# Nanobody mutants against immunoglobulin superfamily member 10

The target was an Ig-like C2-type domain of human immunoglobulin superfamily member 10.

Target sequence: PPLINGLYTNRTVIKATAVRHSKKHFDCRAEGTPSPEVMWIMPDNIFLTAPYYGSRITVHKNGTLEIRNVRLSDSADFICVARNEGGESVLVVQLEVL

Starting nanobody, numbered sequentially along the chain: EVQLLESGGGEVQPGGSLRLSCAASGFTVSDYWMSWYRQAPGKQREWVSIILSSGVTKYAESVKGRFTISRDNAKNTLYLQMSSLRAEDTAVYYCARPLDRPRTYRPDDEYAYWGQGTLVTVKP

All structures and binding outcomes here were computed predictions, not laboratory measurements.

## W33->Y

Binder W33, in CDR1, lay against target M39, I41, F47, V81 and R83 and hydrogen-bonded to target E88. With W33->Y, predicted binding was far stronger, and this mutant became the incumbent, the design on which further mutations were made. Tyrosine kept M39, F47 and the E88 bond. Elsewhere, binder K64 gained a salt bridge to target D77, while binder S54 let go of E88. The smaller ring may have let the nanobody settle more comfortably on the target's strands.

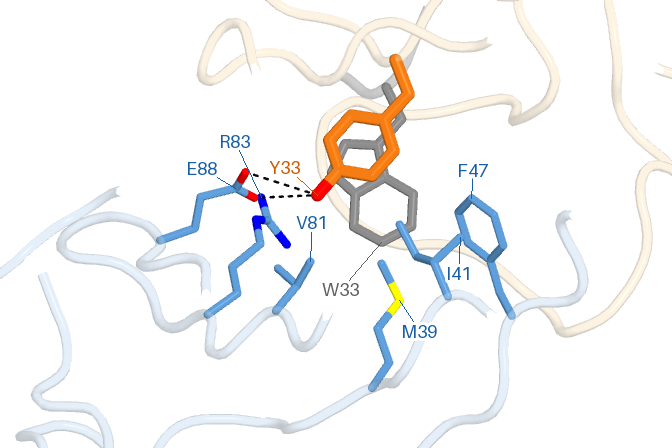
W33->Y beside target M39, F47 and E88, with the old side chain gray, the new one orange and target residues blue. Throughout, dashed lines are the polar contacts of just the one model drawn; the text follows the consensus of the predictions, so the two can differ.

## Y105->W

In CDR3, Y105->W enlarged a ring that rested on target M39. Predicted binding was essentially unchanged, and the incumbent stayed. The tryptophan only grazed target F47, so its extra surface apparently went unused.

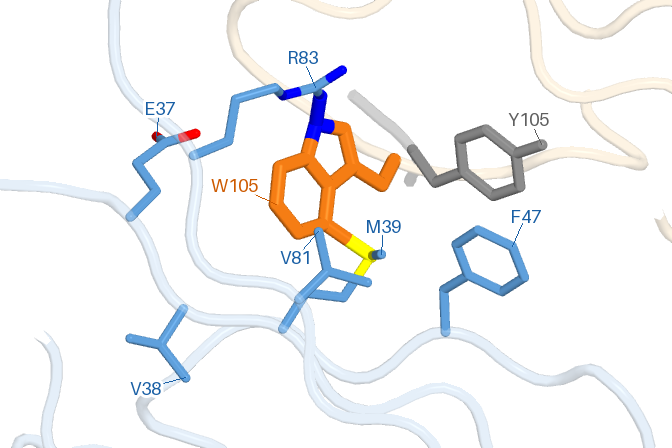
Y105->W near target M39, F47 and R83.

## Y33->D and S54->G

Y33->D removed the ring contacting target M39, F47 and E88, while S54->G altered a CDR2 residue whose backbone hydrogen-bonded to target R11. The mutant was expected to be a far weaker binder. It could not be placed reliably on the target. A carboxylate facing hydrophobic residues and acidic E88 was a plausible cause, though glycine's flexibility may have contributed.

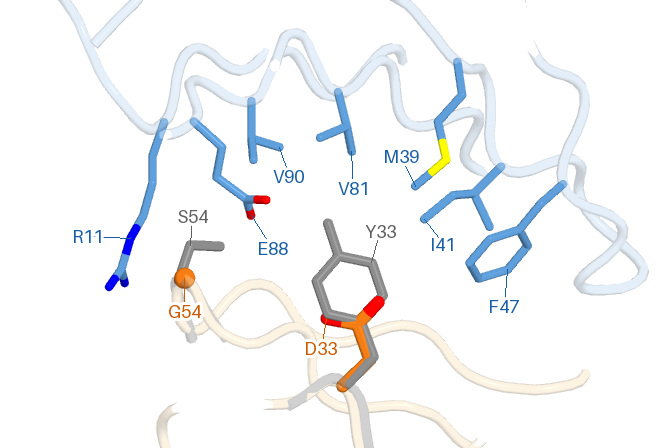
Y33->D and S54->G, overlaid on the incumbent's pose, with target R11, M39, F47 and E88.

## K58->V

K58->V shortened a CDR2 lysine that touched target I41, P43, D77 and I79 and hydrogen-bonded to the backbone of target M42 and P43. Predicted binding became much weaker. Valine retained only I79, and binder E61 came near the like-charged target D77. The short, nonpolar side chain probably cost the binder an anchor on the target backbone.

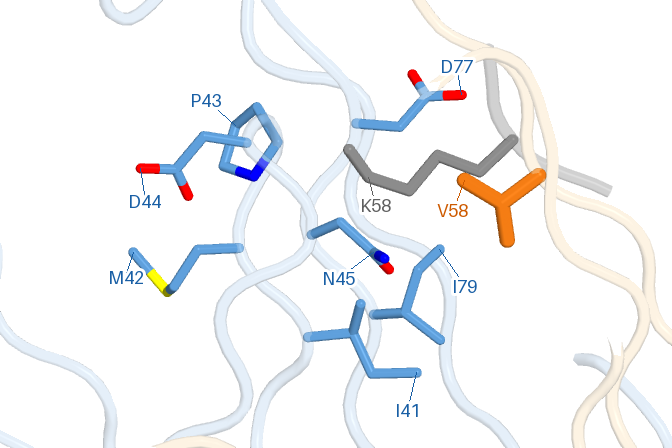
K58->V with target M42, P43, D77 and I79.

## Y33->W and Y105->F

Y33->W replaced the tyrosine on target M39, F47 and E88, and Y105->F took the hydroxyl from another on M39. Together they made predicted binding far weaker. W33 still bonded to E88 but traded M39 for target I41 and V81, while F105 scarcely reached F47. Binder K58 also lost its bond to target M42, suggesting a shifted fit, consistent with the earlier preference for tyrosine at 33.

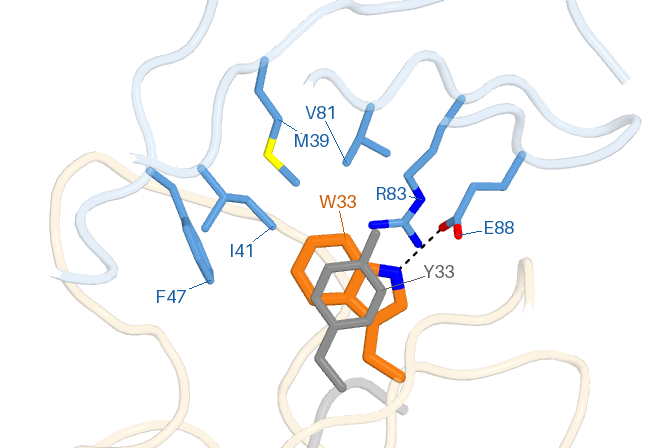
Y33->W among target M39, I41, F47, V81 and E88.

## K58->R

K58->R conserved the charge of the lysine that bonded to the target backbone and lay beside target D77. The mutant was expected to be a weaker binder. Arginine kept the bonds to target M42 and P43 but no longer touched I41 or D77, and binder K64 lost its salt bridge. Charge and backbone bonding alone seemed insufficient, perhaps because the broader group fitted poorly near D77.

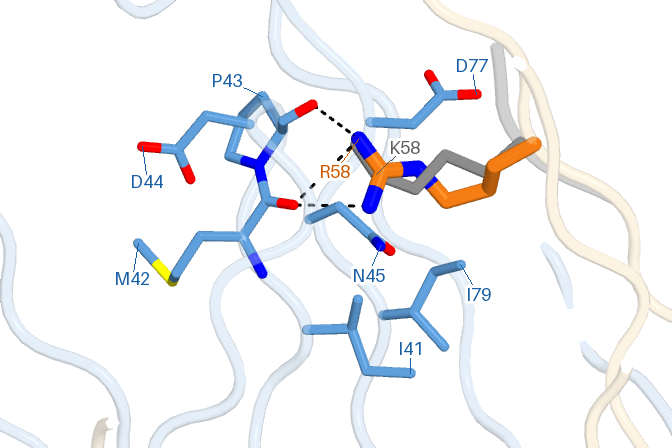
K58->R with target I41, M42, P43 and D77.

## S54->T and K58->H

S54->T added a methyl group to the residue bonded to target R11, and K58->H replaced the lysine spanning target I41, M42, P43, D77 and I79. Predicted binding was stronger, and both mutations passed into the incumbent. T54 kept its backbone bond and added packing against target E88 and V90. H58 bonded to the M42 backbone and touched P43, D77 and I79. Either the added packing or the compact polar ring could have been responsible.

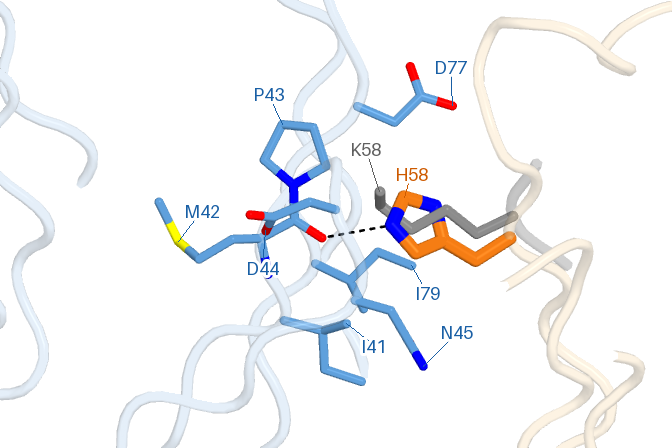
K58->H beside target M42, P43, D77 and I79.

## S53->L

Binder S53, in CDR2, only brushed target E88. The S53->L mutant was expected to be a stronger binder and became the incumbent. Leucine lay against E88, probably exploiting the nonpolar stem that glutamate offers beneath its charged tip.

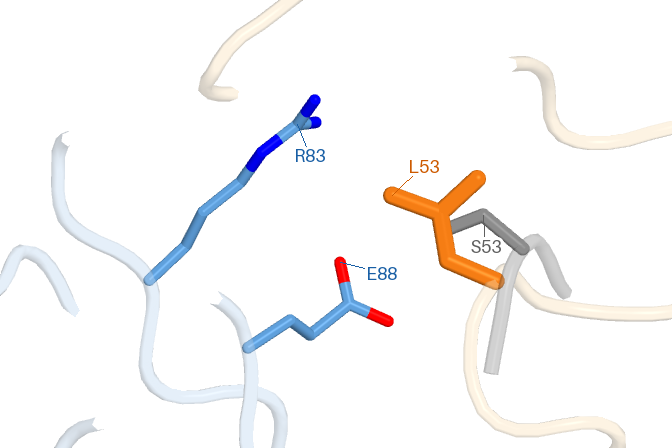
S53->L near target R83 and E88.

## H58->W

H58->W enlarged the ring that bonded to target M42 and touched target P43, D77 and I79. Predicted binding was far weaker. Tryptophan hydrogen-bonded to D77 and reached target V92, but abandoned M42 and P43, and binder T54 lost target V90. The indole was probably too bulky to sit where histidine had.

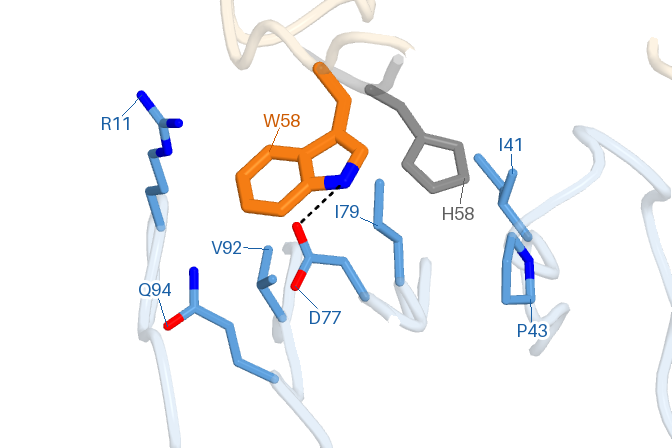
H58->W with target P43, D77, I79 and V92.

## T57->Y

T57->Y changed a CDR2 residue in marginal contact with target I79. The result was expected to be a much weaker binder. Tyrosine was equally peripheral, so the contacts did not explain the loss.

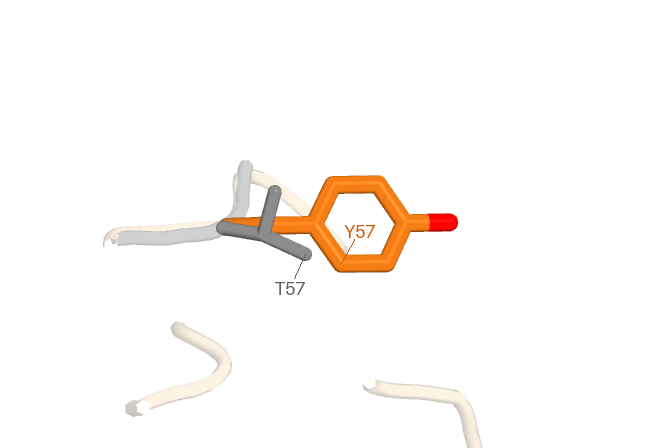
T57->Y, with no target residue near enough to draw.

## Y33->W and H58->G

Y33->W enlarged the ring on target M39, F47 and E88, while H58->G deleted the side chain holding target M42, P43, D77 and I79. For this pair, predicted binding was much weaker. W33 reached target I41 and V81, but G58 made no lasting contact. Both the larger ring and the missing anchor may have mattered, and new hydrogen bonds from binder L53 and T54 to E88 did not compensate.

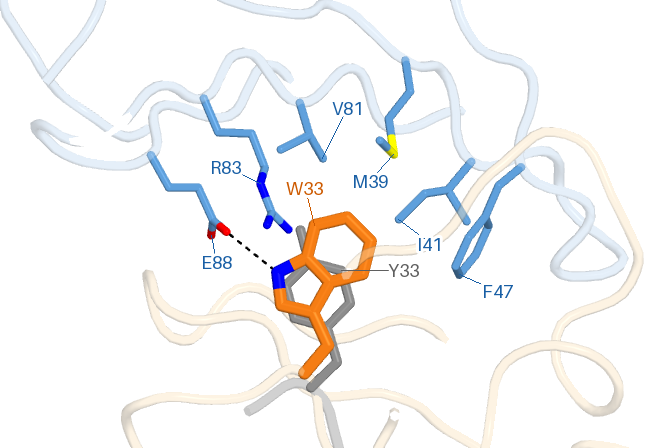
Y33->W against target M39, I41, F47, V81 and E88.

## Y105->F

In this incumbent, binder Y105 leaned on target F47. Y105->F left predicted binding about the same, and tyrosine was retained. Phenylalanine rested on target M39 instead, suggesting that the hydroxyl was dispensable and either hydrophobic partner would serve.

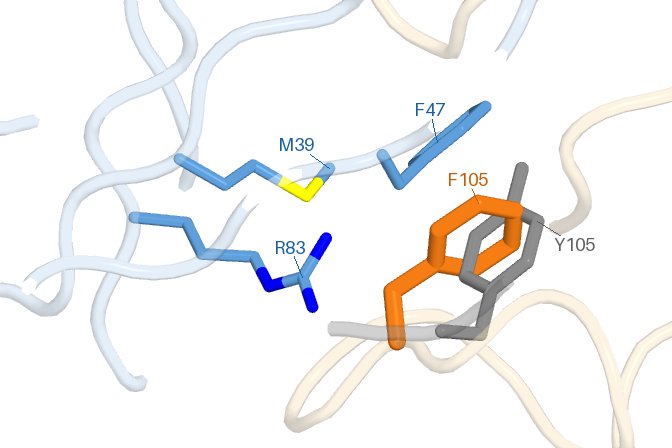
Y105->F near target M39, F47 and R83.

## L52->W and Y59->R

In CDR2, L52->W replaced a leucine seated on target I41, and Y59->R a tyrosine that skimmed target P43. The mutant was expected to be a far weaker binder. No dependable bound arrangement emerged. Crowding at I41 or disturbance of the nanobody's own structure was conceivable, but the two mutations were not tested separately.

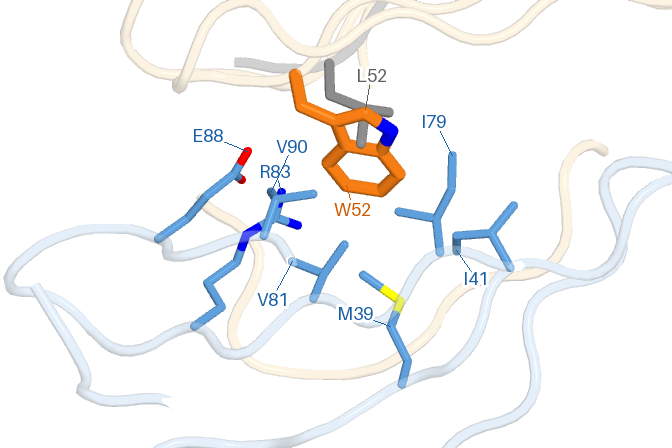
L52->W with target I41, I79, V81 and V90.

## V56->Y

Binder V56, also in CDR2, nestled against target R11 and V90. After V56->Y, predicted binding was weaker. Tyrosine kept R11 but exchanged V90 for target I79 and V92, and binder H58 lost contact with target D77. The long ring may have intruded on the histidine's site.

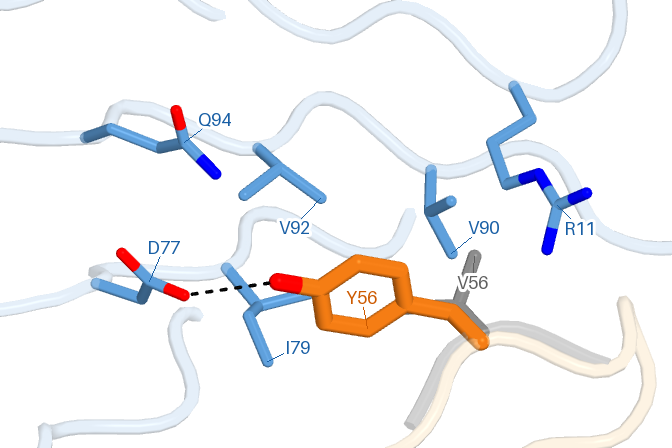
V56->Y among target R11, I79, V90 and V92.

## Y33->R and G55->D

Y33->R put a positive charge in place of the ring on target M39, F47 and E88, and G55->D put a negative one at the fringe of target R11. Predicted binding proved far weaker. R33 lost the ring's contacts and approached target R83, while D55 formed no salt bridge with R11. Lost packing and repulsion between the arginines were likely causes, although CDR2 may also have needed its glycine.

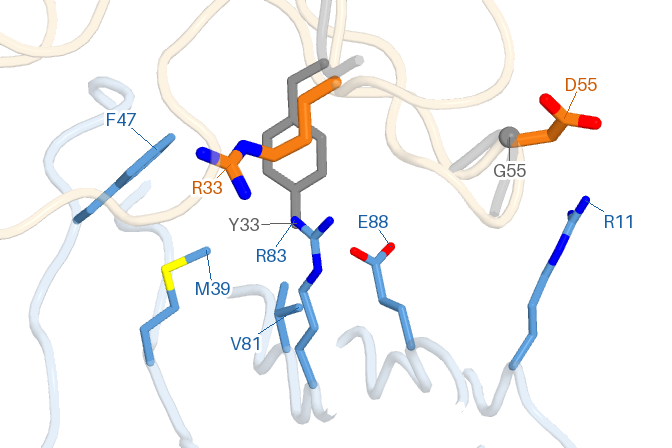
Y33->R and G55->D with target R11, M39, F47, R83 and E88.

## Y33->W and Y105->F alongside L53, T54 and H58

Y33->W and Y105->F were paired again, with binder Y33 on target M39, F47 and E88 and binder Y105 now on F47. This mutant was expected to be a weaker binder than the incumbent. W33 kept those partners and added target I41 and V81, whereas F105 had no stable contact. Since Y105->F alone had been neutral, tryptophan was the likelier cause, despite its broader footprint.

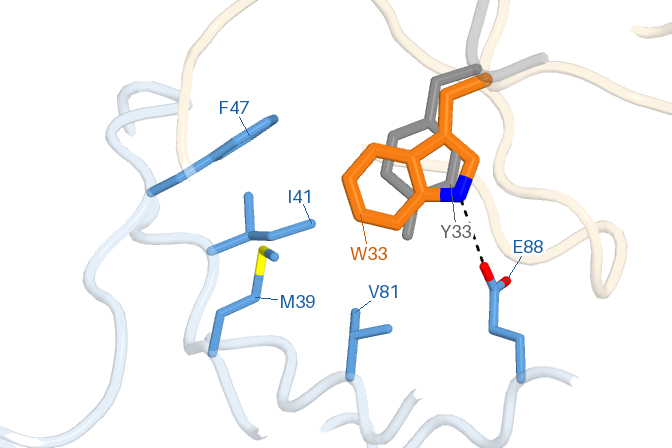
Y33->W beside target M39, I41, F47, V81 and E88.

## What the target asked of a binder

The best design carried W33->Y, S53->L, S54->T and K58->H, and was expected to be a far stronger binder than the starting nanobody.

Its sequence: EVQLLESGGGEVQPGGSLRLSCAASGFTVSDYYMSWYRQAPGKQREWVSIILLTGVTHYAESVKGRFTISRDNAKNTLYLQMSSLRAEDTAVYYCARPLDRPRTYRPDDEYAYWGQGTLVTVKP

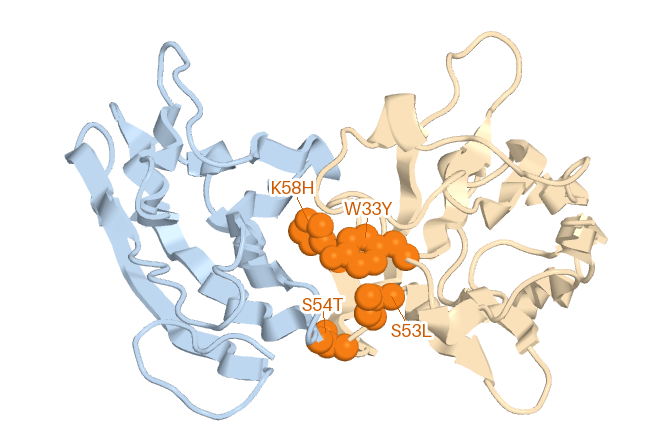
The whole final complex, with the target pale blue, the binder pale orange and side chains differing from the start as orange spheres.

CDR1 and CDR2 carried most of the modelled interface, on a target face built largely of strands. At binder position 33, the predictions favored tyrosine, which covered target M39 and F47 while hydrogen-bonding to target E88. At 58, they favored histidine or lysine, polar side chains that bonded to the backbone of target M42 while touching target P43, D77 and I79. Between these anchors, modest, mostly aliphatic side chains served well: binder L52 on target I41, binder L53 on target E88, and binder T54 and V56 on target R11 and V90. Binder K64 and R103 added salt bridges to target D77 and E37, respectively, and binder position 105 accepted every aromatic ring tried.

The predictions disfavored tryptophan at binder positions 33 and 58, valine or arginine at 58, and tyrosine at 56 or 57. Charges at 33, glycine at 58 and tryptophan at 52 also fared poorly, though they appeared only in double mutants. Overall, a fit that preserved both anchors seemed to matter more than touching additional target residues.